Scientist: How does a small protein grip a site that mixes exposed hydrophobic groups, loop backbone and charges of both signs? The target is an NAD(P)H-dependent oxidoreductase from Myroides.

Target sequence: MSFLEIAKSRYTTKKYDATKSVTTDQLEQLKQILQLSPSSINSQPWKFTIVQSPELKDLLATKSAFNEQKIKDASHLIVFNVLSTKENYEKLRLANAAEGSKMYYNNFLKPKSEEEVTAWLKNQVYISLGFFLAACGSMGIDATPMEGIDTGEFDKIINQDGIYKSTFAVAIGHRDSEDANQPSQNPKTRLAQEIVIEVR

Starting minibinder: GSSDDAFIGVLKYLLSELDKYPEAFGPFYDRVEAAINDPDLTFSEKVRALQASANPTEKRVLELAGDLMNLDSDGAEEKLEAVLKSA

Folding the sequences together gives this model.
């Protein structure tokens, strides 16, 4: 299947078949794919929590507002975390980075505000999200990216030491055949190409 | 923090839509407004309380409102309007 076909056919799943699972082999591939996500200056400011324990998944589902049922029914939940502060990034990533990465950060990012640097760190995690969603689509795995989680409540459970904070999560599994959000029933809509794409 | 603000924003958006249909949704509007204003509940607890007291139509309305927060809201607004009009 071409990447264009994946881009057309993958969609945000709203209903999961709780009787179907992502296989162990698929999950091992997804771990490697997450690890290989690109980032600016290879900064890699992320940590991915793969929630396999049904007890933990159900607990986090209760902290996921409108997303509770889909998290309970999905095979796995992947919480995308980011280093919570400029200082934590410097200590836990930059200290061992290549010299060019250190020079770039020290000259162009370090002088910026805490808010600007932490926004830059979060931008890198969103690269890994796009990469991961494409990978799921290529593997026949259905996925639901969710900003609609209570990150403060998640962090009390999985990020207690405050070194990382959660940003969003992705539920993965296999769609219920009656999921009305499938492209055959709810075609994807996007702005016209000339609004968002320009060739010069 | 900032995720609490986004969740409250969704409920406030929902109030603005329910206000267009006061005959059918006045009591539901009042429950959503009360949940927004309850300082003792987290956002997830507010949503669960609303879901627990919701009839089938109100549950569908809450589901559609929640879809607006996820990375795929294709047709959620149109579906929400259709549900509200049909009640």
């Amino acid at each position: 299947m071409s990447f264009l076909e994946i881009a057309k056919s993958r969609y945000t799943t709203k209903k999961y078949d709780a009787t179907k699972s992502v296989t162990t082999d698929q999950l091992e591939q997804l771990k490697q794919i997450l690890q290989l996500s690109p980032s600016s200056i290879n900064s890699q400011p992320w940590k991915f929590t793969i929630v396999q324990s049904p007890e933990l998944k159900d607990l986090l589902a209760t902290k996921s507002a409108f997303n509770e049922q889909k998290i309970k029914d999905a095979s796995h939940l992947i919480v995308f975390n980011v280093l919570s502060t400029k200082e934590n990034y410097e200590k836990l990533r930059l200290a061992n980075a290549a010299e060019g990465s250190k020079m770039y950060y020290n000259n162009f990012l370090k002088p910026k505000s805490e808010e600007e640097v932490t926004a830059w760190l979060k931008n890198q995690v969103y690269i890994s999200l796009g990469f991961f969603l494409a990978a799921c689509g290529s593997m026949g795995i259905d996925a639901t990216p969710m900003e609609g989680i209570d990150t403060g409540e998640f962090d009390k459970i999985i990020n207690q030491d405050g070194i990382y904070k959660s940003t969003f999560a992705v539920a993965i599994g296999h769609r219920d055949s009656e999921d009305a959000n499938q492209p055959s029933q709810n075609p994807k809509t996007r702005l016209a190409q000339e609004i968002v794409i320009e060739v010069r | 923090g900032s995720s609490d603000d986004a969740f409250i924003g969704v409920l406030k958006y929902l109030l603005s839509e329910l206000d267009k249909y006061p005959e059918a949704f006045g009591p539901f509007y009042d429950r959503v407004e009360a949940a927004i204003n309850d300082p003792d509940l987290t956002f997830s607890e507010k949503v669960r309380a609303l879901q627990a007291s919701a009839n089938p139509t109100e549950k569908r309305v809450l589901e559609l409102a929640g879809d607006l927060m996820n990375l795929d809201s294709d047709g959620a607004e149109e579906k929400l309007e259709a549900v509200l009009k049909s009640a």

Colleague: Each patch needs matching chemistry. All structures and outcomes here are computed, with no experimental check.

Scientist: Is the binder's F7L, K79Y variant stronger or weaker than the start?

Colleague: Neither, as predicted. In helix 1, F7 lies against target A65 and G148 to D150, while leucine keeps only G148, so the ring seems dispensable. Position 79 only grazes the target either way.

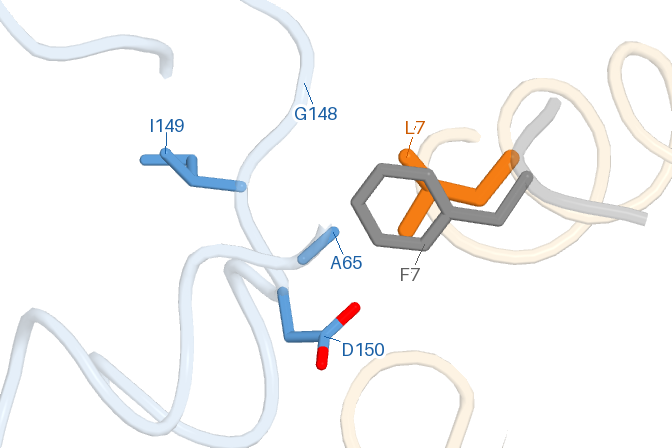
F7L near target A65 and G148 to D150, with the old side chain gray, the new orange and target residues blue. Only one of the repeated predictions is pictured each time, with dashes for its possible hydrogen bonds; the description keeps to bonds found in a majority of the models.

Scientist: Do R48N and N70F compromise recognition?

Colleague: Yes, predicted recognition suffers. Originally, R48 in helix 3 pairs with target E68, and loop residue N70 hydrogen-bonds to target N67. Removing those polar groups may matter, but the variant's placement is too uncertain to say.

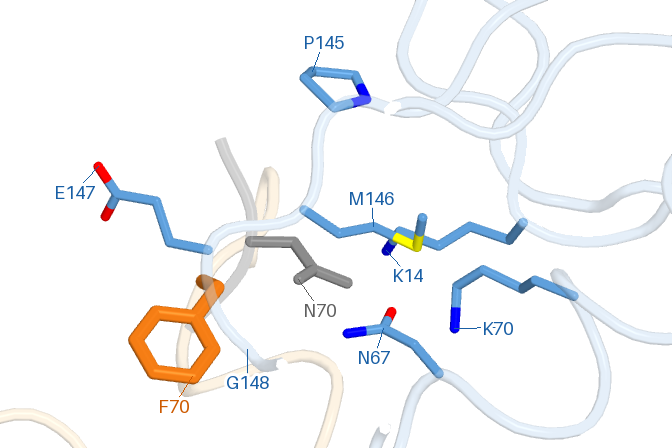
N70F near target K14, N67 and M146.

Scientist: What do D72W and D74I do to the strength of the complex?

Colleague: They are predicted to weaken it, though no reliable pose emerges. In the binder's loop, D72 hydrogen-bonds to target T12's backbone and D74 pairs with target R190. Hydrophobic side chains cannot replace that charge.

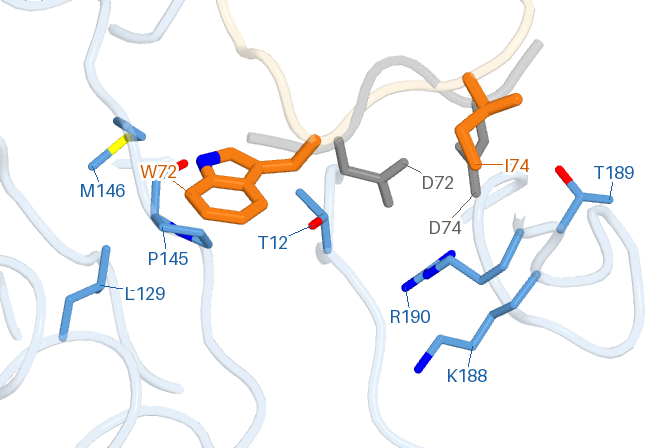
D72W and D74I near target T12, K188 and R190.

Scientist: What happens to binding with K59M and L71F?

Colleague: Predicted binding rises sharply, making this the working design. Loop residue L71 rests on target P145, whereas phenylalanine also reaches L129 and E147, and its backbone bonds to T12. Binder D72 gains a salt bridge to target R10. The ring probably fills the space better, though K59M, without lasting contact, may contribute.

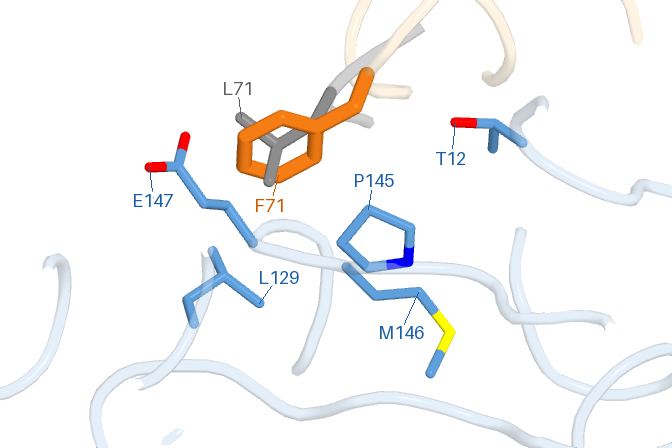
L71F among target T12, L129, P145 and E147.

Scientist: Is the S44T, L62F variant stronger or weaker?

Colleague: Weaker, by prediction. S44 in helix 3 bonds to the backbone of target K63 and A65, which threonine only brushes, perhaps hindered by its methyl group. Position 62 in helix 4 contacts target F66 either way.

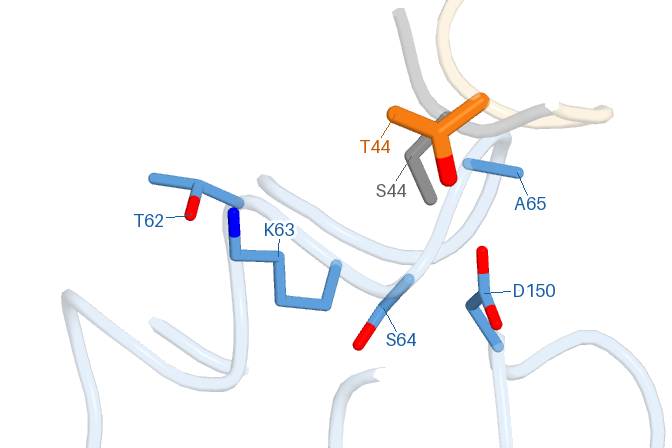
S44T beside target K63, S64 and A65.

Scientist: Do F28L and M69Q compromise recognition?

Colleague: No, modelled recognition is essentially unaffected, so the working design stays. Position 28 makes no lasting target contact. In helix 4, glutamine loosens M69's contact with target F66, apparently at little cost.

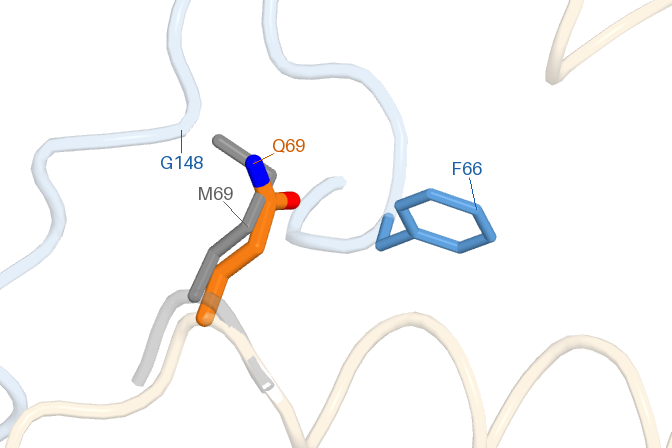
M69Q near target F66 and G148.

Scientist: What does pairing F7N with M69Q do to the complex?

Colleague: It strengthens the predicted complex, and both mutations carry forward. N7 trades packing on target G148 for a hydrogen bond to I149's backbone, while Q69 only skims target F66 and G148. Since M69Q changed little alongside F28L, the asparagine plausibly helps by satisfying exposed backbone.

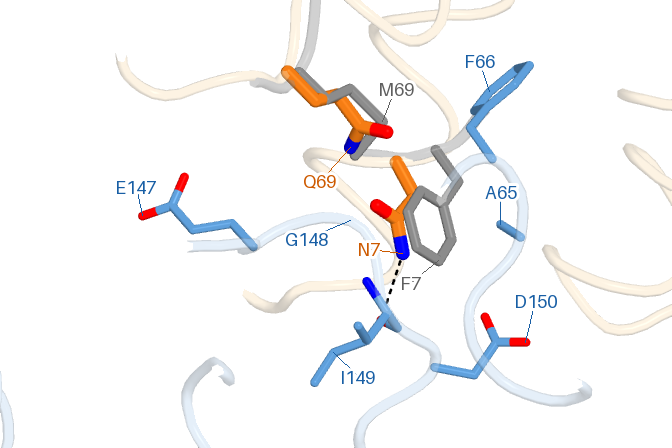
F7N and M69Q near target F66, G148 and I149.

Scientist: What happens to binding with F43L and S44D?

Colleague: It likely falls steeply. In helix 3, leucine loses F43's hold on target A65 and F66. Aspartate forfeits serine's hydrogen bonds to target K63, S64, A65 and D150, and puts negative charge beside D150. Either change could hurt.

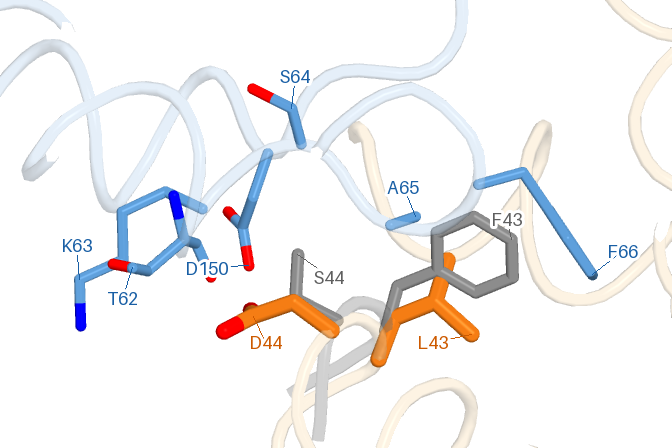
F43L and S44D near target A65, F66 and D150.

Scientist: Is the F43N, F71H variant stronger or weaker?

Colleague: Far weaker in the prediction, and the binder shifts. N43 gives up packing on target A65 and F66, while H71 leaves the patch around target L129 and P145. Both sites seem to prefer nonpolar bulk.

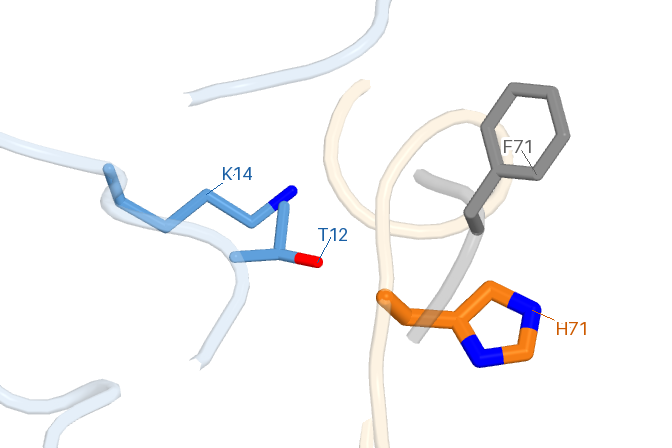
F71H near target T12 and K14, with the old binder overlaid on the new pose.

Scientist: Do F71E and D72W compromise recognition?

Colleague: Yes, severely, as modelled. Glutamate abandons F71's hydrophobic patch. Tryptophan takes over target L129 and P145, but sacrifices D72's salt bridges to target R10 and R190. Covering the patch from next door apparently cannot compensate.

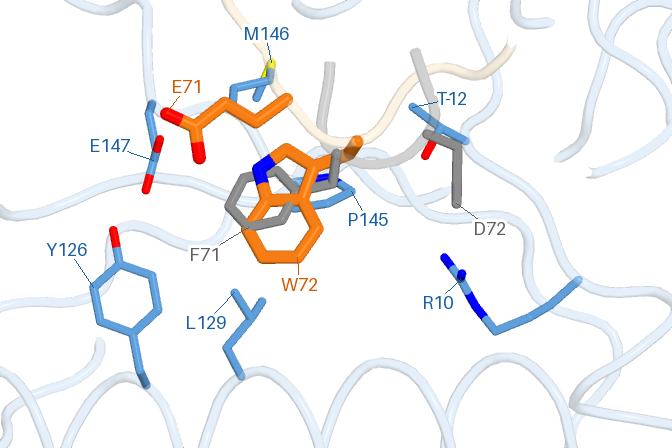
F71E and D72W near target R10, L129 and P145.

Scientist: What do D4F and F43R do to the complex?

Colleague: They weaken it, according to the prediction. D4F removes a like charge near target D150, and R43 forms a salt bridge with that residue. But F43's packing on target A65 and F66 disappears, as does binder N7's hydrogen bond, which may outweigh the improved electrostatics.

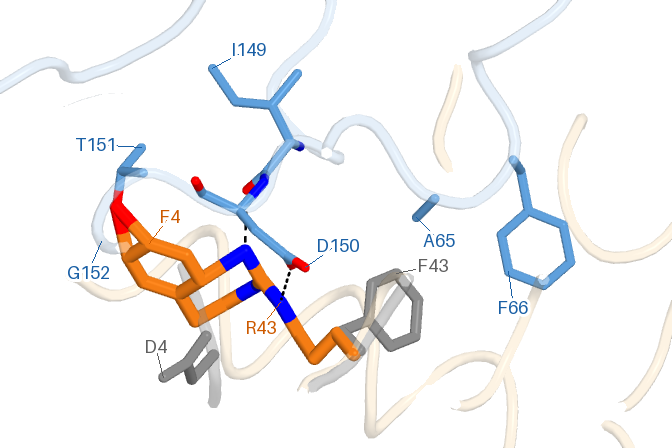
D4F and F43R near target A65, F66 and D150.

Scientist: What happens to binding with S44N and L62V?

Colleague: It is expected to drop. N44 still bonds to the target's backbone, at T62 and A65, but loses serine's hydrogen bonds to target D150. The smaller V62 still touches target F66, and the two effects cannot be separated.

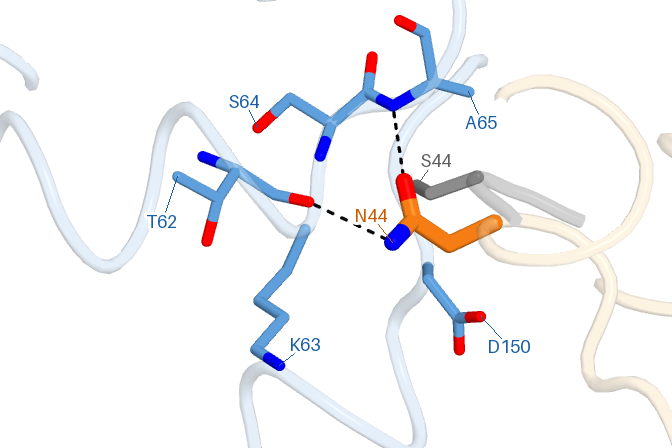
S44N near target T62, A65 and D150.

Scientist: Is the L62M, G66F variant stronger or weaker?

Colleague: Stronger, as computed, so it becomes the working design. In helix 4, methionine preserves leucine's contact with target F66, while the binder's new F66 packs against that ring, which glycine hardly reached. Enclosing it more fully may explain the gain. Binder F43 also moves its packing from target F66 to D150.

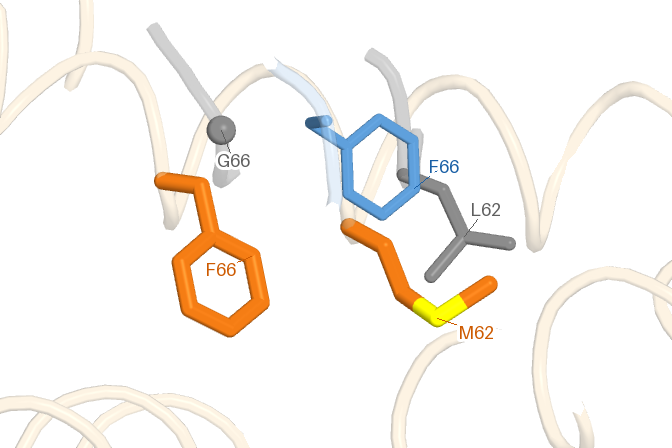
Binder L62M and G66F around target F66.

Scientist: Do G9A and S16E compromise recognition?

Colleague: No, predicted recognition holds level, and neither is kept. These helix 1 positions have no persistent target contact before or after.

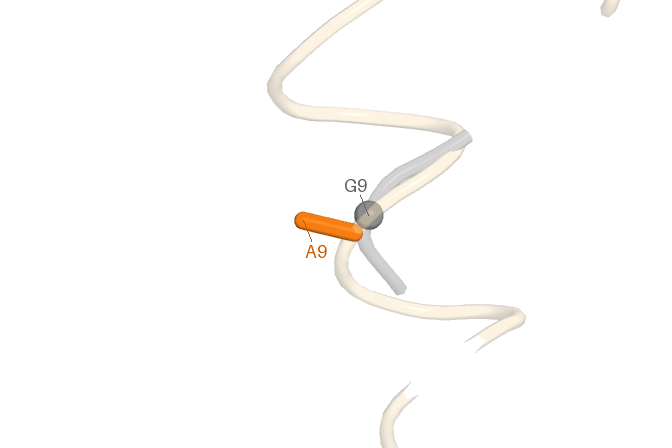
G9A, with no target residue close enough to draw.

Scientist: What do M59K and N70D do to the complex?

Colleague: They greatly weaken the modelled complex. M59 in helix 4 now rests on target F66, and lysine loses that contact. D70 gains salt bridges to target K14 and K70 but loses N70's hydrogen bonds, including those to target N67 and P145's backbone. Unlike an amide, a carboxylate cannot donate to a carbonyl, which may contribute.

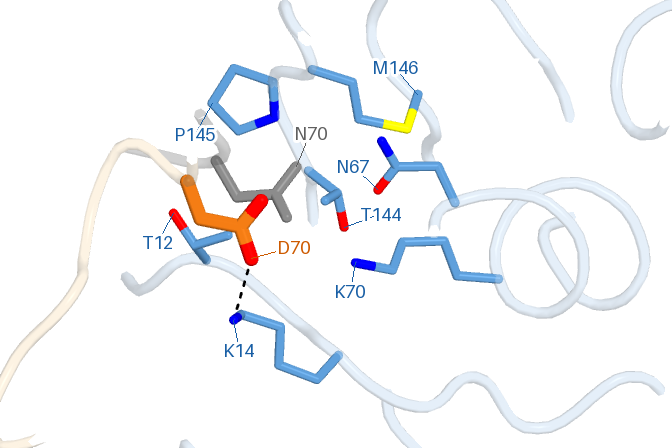
N70D among target K14, N67, K70 and P145.

Scientist: Which design comes out best?

Colleague: The one carrying F7N, K59M, L62M, G66F, M69Q and L71F. It has a confidently modelled interface and is predicted to bind far better than the start.

Final sequence: GSSDDANIGVLKYLLSELDKYPEAFGPFYDRVEAAINDPDLTFSEKVRALQASANPTEMRVMELAFDLQNFDSDGAEEKLEAVLKSA

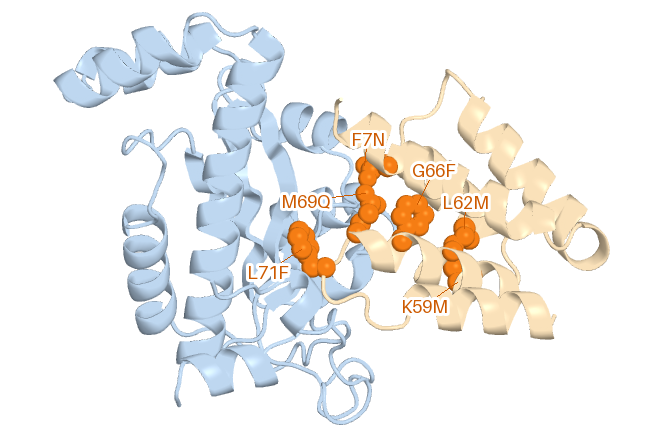
The final complex, with the target pale blue, the binder pale orange and mutated side chains as orange spheres.

Scientist: So what does this target want from a binder?

Colleague: Mutations came in pairs, so individual roles are inferred. The predictions favor phenylalanine at binder 71 against target L129 and P145, and at 43 against target A65, with methionines at 59 and 62 and phenylalanine at 66 surrounding target F66. For hydrogen bonds, they favor asparagine at binder 7 and 70 and a small serine at 44. For charge pairing, they favor keeping binder D72 and D74 by target R10 and R190, and R48 by target E68. They disfavor polar replacements at binder 43 and 71, larger or acidic residues at 44, and trading established packing or hydrogen bonds for a new salt bridge.